Interviewer: What surface does this binder cover on its target, prefoldin subunit 1 from the Colletotrichum orchidearum species complex?

Designer: It covers one face of a helix and the neighbouring hairpin of two strands. The 91-residue minibinder pairs its second strand with the hairpin and lays its second and third helices against the target helix. All structures and binding changes here come from computational prediction, with nothing measured.

Interviewer: The target sequence is: MSIPNQALEKLIREIETQAIAAQQQIGQTRTQMTAKQREMRMMRLTLDELSTLPAGSNVFEGVGKMFVLLPTVQLTKKLDGQIKEGEGEVDKLSQKLHYLETTFKNSRQHIDQMLMAQS

The starting binder is: EREVRVIEVDLEPDDSLEEVLRKLVRALLRHDAEVILFKASETPSERLGAYGLLVQAAVARARRRGISSEEEILREVREVLAKADRALSED

Here is the predicted structure of the unmutated complex.
């Protein structure tokens, strides 16, 4: 059973609109992922610097307009937690990126199949 | 009973990033404070961006190694920031 040409053209345009939207989301997701990964690299560099300090050292943590003195162990623990949280966020963005890329590829393949059936 | 010792630091609107960094390092070197309060329309984290934590870690390391000269500490901080810039450019 064949799809009429006018209905086929409308369906192809709808799929292309969805593919364009997915491509835009792919770009946004890559940008978000790159930004988070850069942030996490900075946290790891900070941990490397802190790891050379003796036990019992104190540092200042930035809180709004203030820097508040706290034990280095607390800052290290906070950074470790933030890195773990960031790993989860990168994983979620990576899964989203994979889903969007697969959806885009499948949309393109679907259009190709519909065009082949027309010919 | 114990009062928290606070250092107040004034940021000027036209301070360069270098001047903000110098004011932060000077405040971090004062041993008699538990809080550093920046008096400005924007926070030092906005002026320092992502490097704020790294700067503080570098200053803390220098203090624990007995380095107390402001200029020596600023040199170490700049070196650490330059190293970070190189590492972050390897995307």
């Amino acid at each position: 059973m064949s799809i009429p040409n006018q209905a086929l053209e409308k369906l192809i345009r709808e799929i292309e609109t969805q593919a364009i939207a997915a491509q835009q989301q792919i770009g946004q997701t890559r940008t978000q992922m790159t930004a988070k990964q850069r942030e996490m690299r900075m946290m790891r560099l900070t941990l490397d610097e802190l790891s050379t300090l003796p036990a019992g050292s104190n540092v200042f943590e930035g809180v709004g307009k203030m820097f508040v003195l706290l034990p280095t162990v607390q800052l290290t623990k906070k950074l470790d937690g933030q890195i773990k949280e960031g790993e989860g966020e990168v994983d979620k963005l990576s899964q989203k990126l994979h889903y969007l890329e697969t959806t885009f590829k499948n949309s393109r393949q679907h259009i190709d199949q519909m065009l082949m059936a027309q010919s | 009973e114990r009062e928290v010792r606070v250092i107040e630091v004034d940021l000027e609107p036209d301070d360069s990033l270098e001047e903000v960094l110098r004011k932060l390092v000077r405040a971090l070197l004062r041993h008699d404070a538990e809080v550093i309060l920046f008096k400005a329309s924007e926070t030092p984290s906005e002026r320092l961006g992502a490097y704020g934590l790294l700067v503080q870690a570098a200053v803390a390391r220098a203090r624990r190694r007995g380095i107390s000269s402001e200029e020596e500490i600023l040199r170490e901080v700049r070196e650490v920031l330059a190293k970070a810039d190189r590492a972050l450019s390897e995307d």

What happens on mutating binder isoleucine 36 to histidine?

Designer: Ile36, in the second strand, rests against target Phe60 and makes a backbone hydrogen bond with target Phe67. Predicted binding is greatly reduced. The variant cannot be placed reliably on the target, so its contacts are unknown, but a polar ring probably suits this greasy spot poorly.

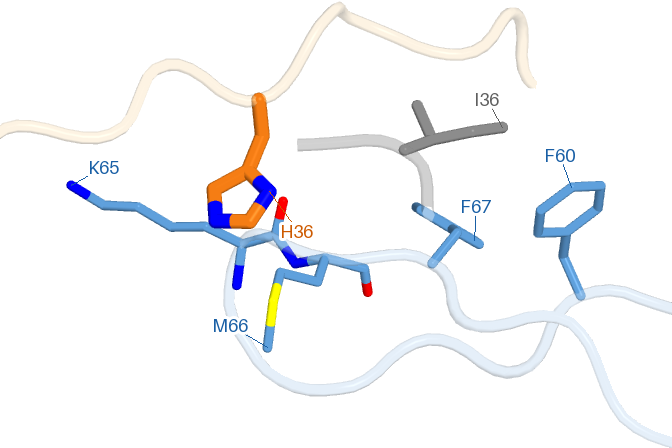
Isoleucine 36 to histidine, overlaid on the parent's pose, with the old side chain gray, the new one orange, and target Phe60, Lys65, Met66 and Phe67 blue. Here and below, any dashes link polar atoms that lie close in one sampled model; some don't hold up in repeat predictions, and the text doesn't count them.

Interviewer: And isoleucine 36 to proline?

Designer: The same contacts with target Phe60 and Phe67 are at stake. This variant is predicted to bind worse, again with an uncertain placement. Proline lacks the backbone hydrogen used in strand pairing, which may disrupt this edge. The starting design remains the parent, on which further mutations are made.

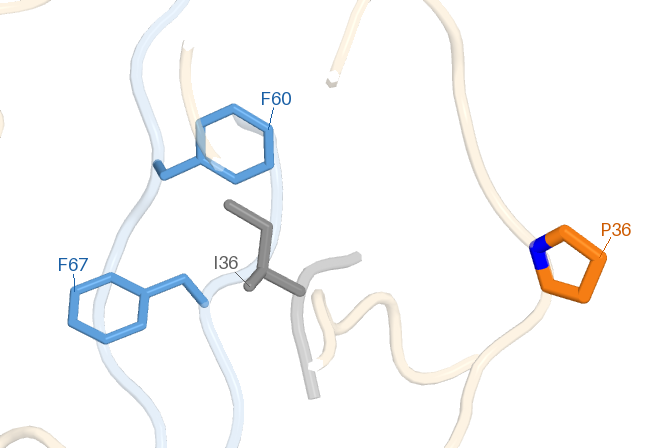
Isoleucine 36 to proline, overlaid on the parent's pose beside target Phe60 and Phe67.

Interviewer: What about alanine 40 to threonine with glycine 49 to tyrosine?

Designer: Binder Ala40, in a loop, hydrogen bonds through its backbone to target Lys65, while Gly49, in the second helix, has no consistent contact. Predicted binding is improved, and this becomes the parent. Thr40 keeps the bond and also leans on Lys65. Tyr49 reaches target Gly62 and Phe67 and bonds to the backbone of Gly64. Filling space beside the hairpin turn probably helps, though neither mutation can be credited alone.

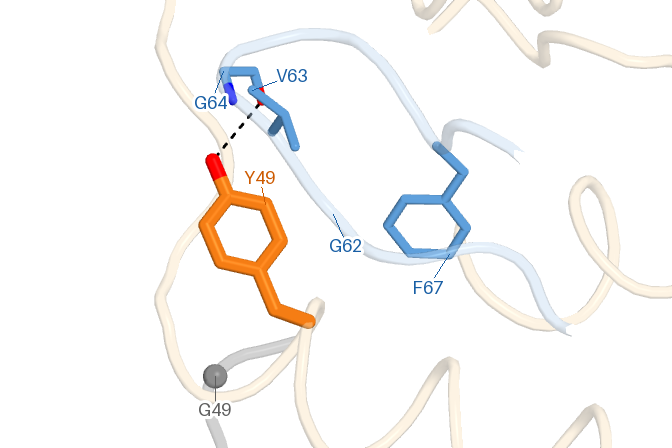
Glycine 49 to tyrosine near target Gly62, Val63, Gly64 and Phe67, with the old binder overlaid on the new pose.

Interviewer: How does alanine 84 to tyrosine fare?

Designer: Ala84, in the binder's third helix, touches target Met42. The mutation is predicted to destabilize the complex. Tyrosine keeps that contact and adds target Leu45, so the contacts don't explain the loss. Perhaps the ring is too bulky here.

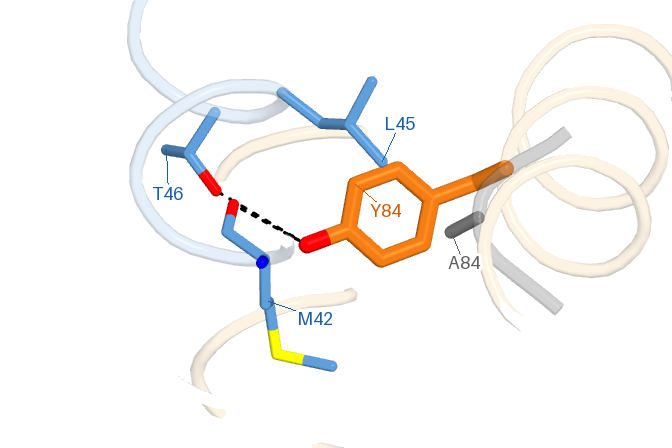
Alanine 84 to tyrosine beside target Met42, Leu45 and Thr46.

Interviewer: What comes of glycine 52 to valine plus leucine 54 to tryptophan?

Designer: Both lie in the binder's second helix. Gly52 only grazes target Phe67, and Leu54 lies against target Met42, Leu45, Thr46 and Glu49. The variant is predicted to bind better, so both mutations carry forward. Val52 settles against Phe67, while Trp54 covers Met42, Thr46 and Glu49 and hydrogen bonds to Thr46. Fuller packing could be responsible, as could replacing a flexible glycine within a helix.

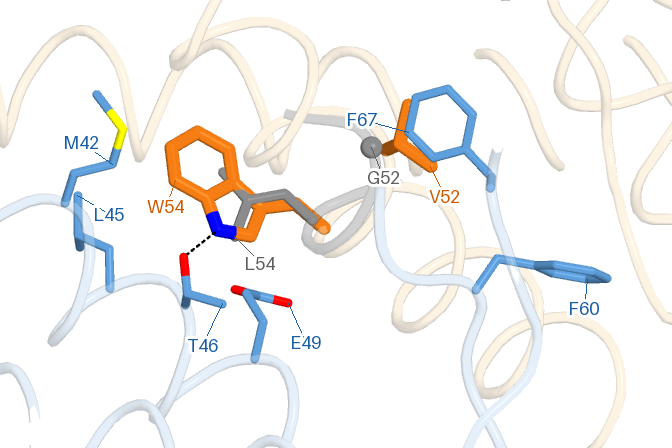
Glycine 52 to valine and leucine 54 to tryptophan, with target Met42, Thr46, Glu49 and Phe67 among the residues shown.

Interviewer: Suppose we then change tryptophan 54 to tyrosine?

Designer: That replaces the ring spanning target Met42, Thr46 and Glu49. Predicted binding is reduced. Tyrosine still bonds to Thr46 and touches target Leu45 and Glu49, but it trades packing against Met42 for a hydrogen bond to that residue's backbone. Tryptophan's broader nonpolar face may fit this stretch better.

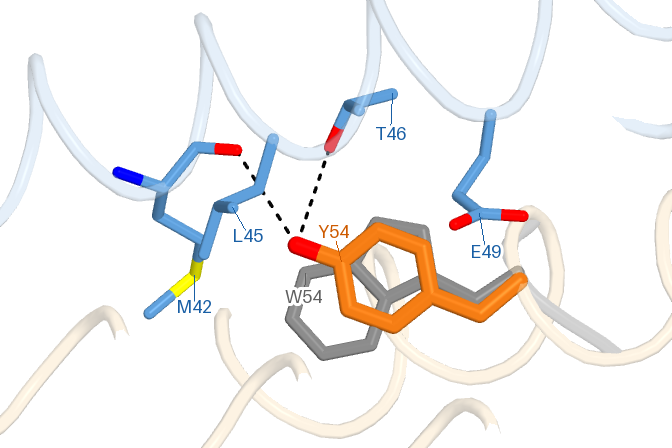
Tryptophan 54 to tyrosine against target Met42, Leu45, Thr46 and Glu49.

Interviewer: And tyrosine 49 to isoleucine with arginine 64 to serine?

Designer: Binder Tyr49 contacts target Gly62, Gly64 and Phe67, and Arg64, further along the same helix, bonds to the backbone of target Thr52. This pair is predicted to bind worse. Ile49 retains only Phe67, and Ser64 has no lasting contact. Shorter side chains may leave the target out of reach, but the cost could come from either position.

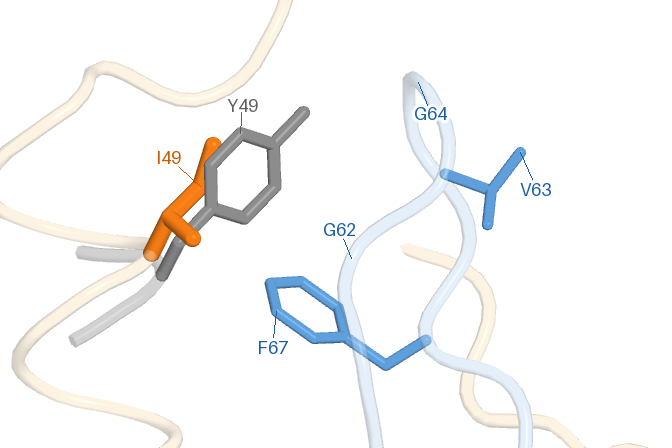
Tyrosine 49 to isoleucine near target Gly62, Val63, Gly64 and Phe67.

Interviewer: What about valine 52 to glycine with arginine 61 to glutamate?

Designer: Binder Val52 sits against target Phe67. Arg61, also in the second helix, forms a salt bridge with target Glu49 and a hydrogen bond with target Thr52. Predicted binding is sharply reduced, and no dependable arrangement of the complex emerges. Glutamate would plausibly repel Glu49, while glycine would remove packing and loosen the helix. Their shares can't be separated.

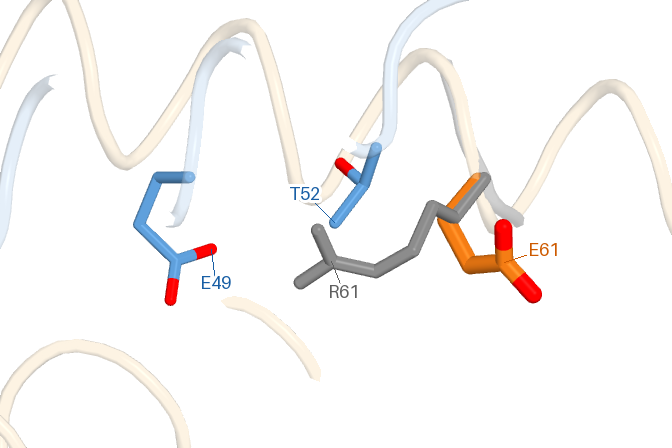
Arginine 61 to glutamate with target Glu49 and Thr52.

Interviewer: What does alanine 50 to histidine do?

Designer: Ala50, in the binder's second helix, touches target Met42. The mutation is predicted to stabilize the complex and joins the parent. His50 keeps Met42, extends to target Met43 and hydrogen bonds to target Thr46. Its ring likely suits this mixed patch because it can both lie against methionines and pair with a hydroxyl.

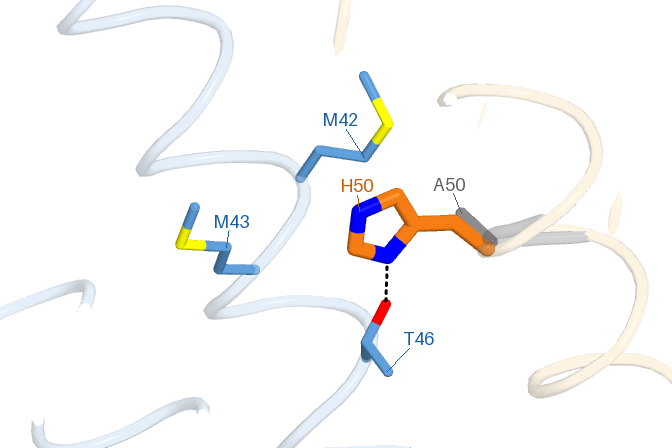
Alanine 50 to histidine beside target Met42, Met43 and Thr46.

Interviewer: How about leucine 53 to glutamine with arginine 64 to phenylalanine?

Designer: Binder Leu53, in the second helix, nestles among target Thr46, Val59 and Leu75, and Arg64 bonds to the backbone of target Thr52. Predicted binding is reduced. Gln53 keeps Thr46 and bonds to the backbone of target Phe60 but gives up Val59 and Leu75, while Phe64 finds no stable partner. Binder Glu46 also comes near the like-charged target Glu39. Lost hydrophobic packing is one plausible cause among these.

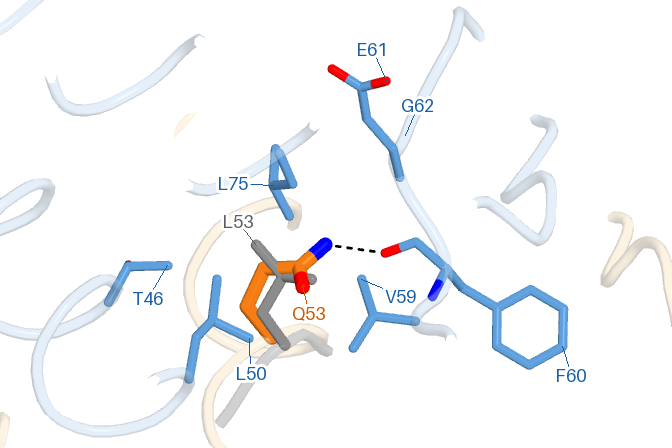
Leucine 53 to glutamine among target residues including Thr46, Val59, Phe60 and Leu75.

Interviewer: And glutamate 90 to proline?

Designer: Glu90, in the binder's tail, just brushes target Arg41. Predicted binding is essentially unchanged, so the parent stays. Pro90 brushes target Arg38 instead, and some contacts elsewhere come and go. The position is probably too peripheral to matter much.

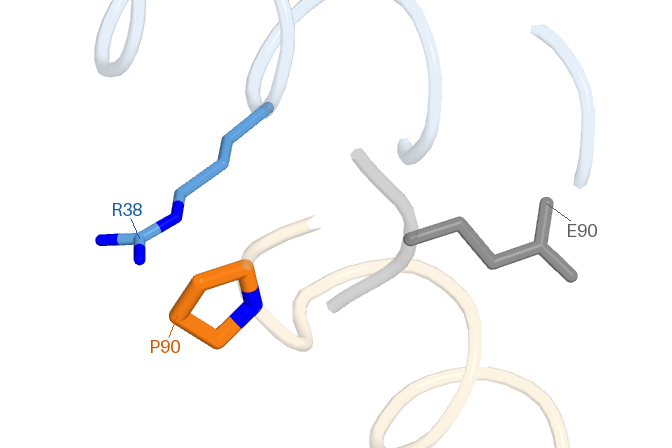
Glutamate 90 to proline near target Arg38, with the old binder overlaid on the new pose.

Interviewer: What happens with proline 44 to tyrosine and valine 80 to tyrosine?

Designer: Binder Pro44, in a loop, touches target Lys65, and Val80, in the third helix, touches target Glu49. Together the mutations are predicted to destabilize the complex. Both contacts persist and Tyr80 adds a hydrogen bond to Glu49, but binder Arg61 loses its bond to target Thr52. That loss, or a floppier loop without proline, might account for it.

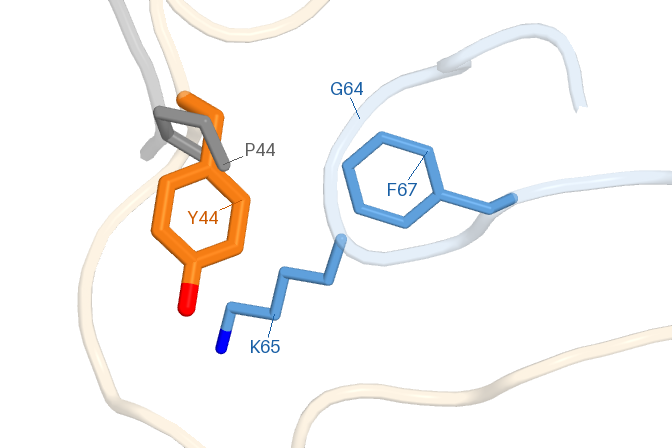
Proline 44 to tyrosine beside target Gly64, Lys65 and Phe67.

Interviewer: What about glutamate 42 to arginine?

Designer: Glu42, in a binder loop, has only glancing contact with target Lys65. Predicted binding stays about the same, and the mutation is not kept. Arginine is equally marginal there, which suggests the site is too loosely engaged for its charge to count.

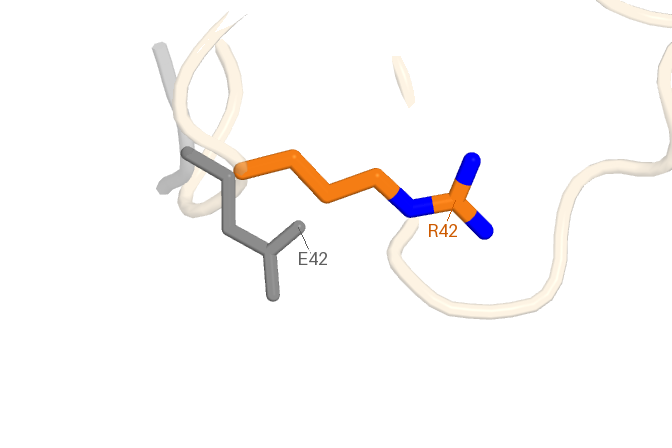
Glutamate 42 to arginine, with no target residue near enough to show.

Interviewer: And valine 80 to histidine?

Designer: Binder Val80 rests against target Glu49. The variant is predicted to bind about as well as the parent, so valine remains. Histidine keeps the contact and adds a hydrogen bond to Glu49, which may merely replace one that the glutamate would make with water.

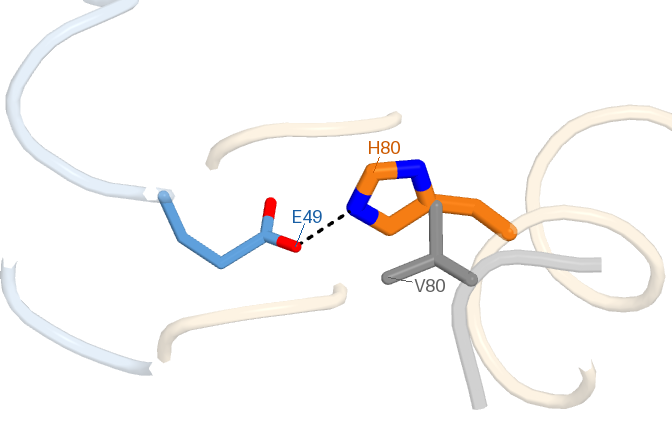
Valine 80 to histidine next to target Glu49.

Interviewer: How does valine 35 to methionine turn out?

Designer: Val35, in the binder's second strand, lies against target Met66. Predicted binding is effectively unchanged, and the parent stands. Methionine additionally reaches target Val68, but the backbone bond between binder Glu34 and target Leu69 disappears. The gain and loss may cancel.

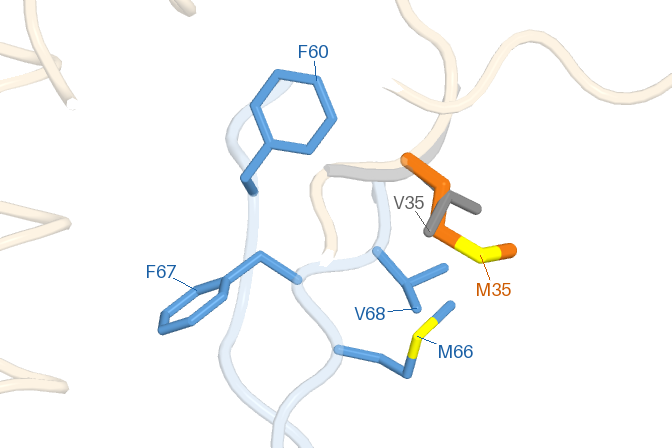
Valine 35 to methionine with target Phe60, Met66, Phe67 and Val68.

Interviewer: What of glutamate 42 to glutamine with histidine 50 to serine?

Designer: Binder Glu42 skims target Lys65, while His50 engages target Met42, Met43 and Thr46. This variant is predicted to bind worse. Gln42 still skims Lys65, but Ser50 holds only Met42. Losing histidine is the likelier cause, since it helps as a single mutation and position 42 tolerates even a charge reversal.

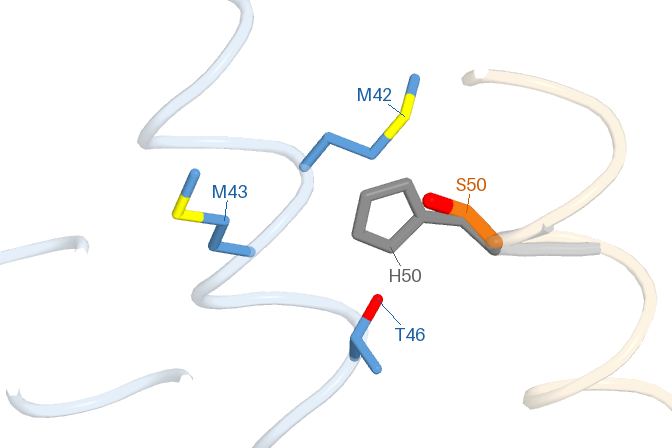
Histidine 50 to serine beside target Met42, Met43 and Thr46.

Interviewer: And phenylalanine 38 to leucine?

Designer: Phe38, in the binder's second strand, pairs its backbone with target Lys65 and leans on target Phe67. Predicted binding is improved, making this the parent. Leucine preserves both interactions and also packs against Lys65. Nearby, binder Ile36 gains packing with Phe67 and binder Glu34 with target Leu69, though some other contacts are lost. A smaller hydrophobic side chain may let the strands sit together more comfortably.

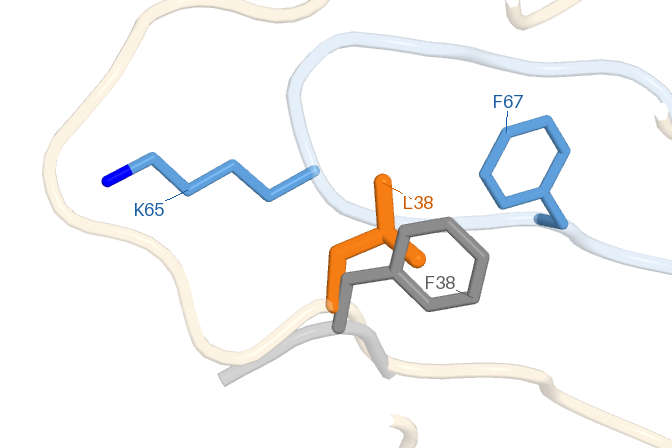
Phenylalanine 38 to leucine against target Lys65 and Phe67.

Interviewer: What about tyrosine 49 to lysine?

Designer: Binder Tyr49 touches target Gly62 and Phe67 and bonds to the backbone of Gly64. Predicted binding is about unchanged, and tyrosine stays. Lysine keeps only the Phe67 contact, presumably through its long carbon chain. That suggests the aromatic ring and its hydrogen bond are dispensable.

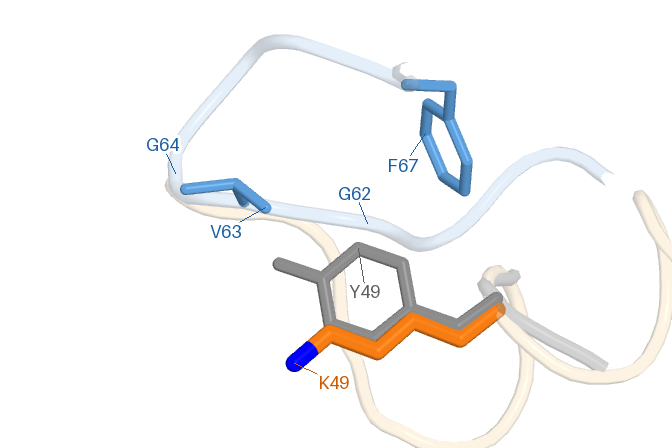
Tyrosine 49 to lysine near target Gly62, Val63, Gly64 and Phe67.

Interviewer: Which design comes out best overall?

Designer: The one carrying Leu38, Thr40, Tyr49, His50, Val52 and Trp54. It is predicted to bind far better than the start, and its interface is modelled with confidence.

Its sequence is: EREVRVIEVDLEPDDSLEEVLRKLVRALLRHDAEVILLKTSETPSERLYHYVLWVQAAVARARRRGISSEEEILREVREVLAKADRALSED

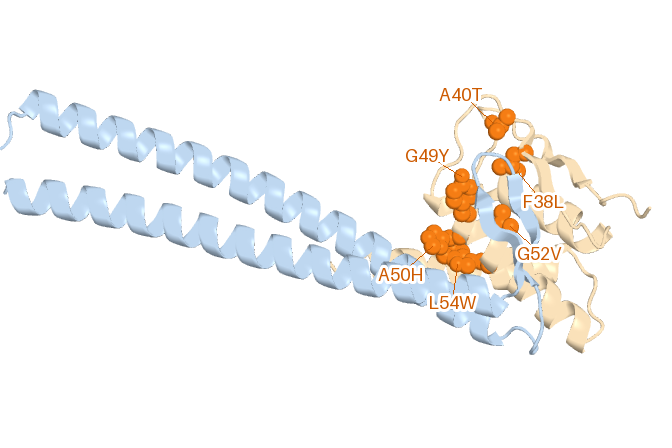
The whole final complex, with the target pale blue, the binder pale orange and side chains that differ from the start as orange spheres.

Interviewer: So what does this target want from a binder?

Designer: Along the hairpin, the predictions favor a regular strand, with binder positions 34, 36 and 38 pairing with target Leu69, Phe67 and Lys65. Isoleucine at 36 and leucine at 38 supply hydrophobic packing. Side chains reaching target Phe67 from binder positions 49 and 52 also seem useful, although each gain comes alongside another mutation.

Against the target helix, they favor rings that both pack and hydrogen bond: binder His50 and Trp54, around target Met42 and Thr46. They also support keeping binder Leu53 hydrophobic, Arg61 opposite target Glu49, and Arg64 within reach of target Thr52, though that evidence comes from paired mutations. The binder's third helix and tail extend the interface to target Arg38 and Arg41.

The predictions argue against histidine or proline at binder position 36, tyrosine at 54 or 84, and probably a negative charge facing target Glu49. Changes at peripheral binder positions 42 and 90 offer little, and an extra contact or hydrogen bond does not by itself mean better predicted binding.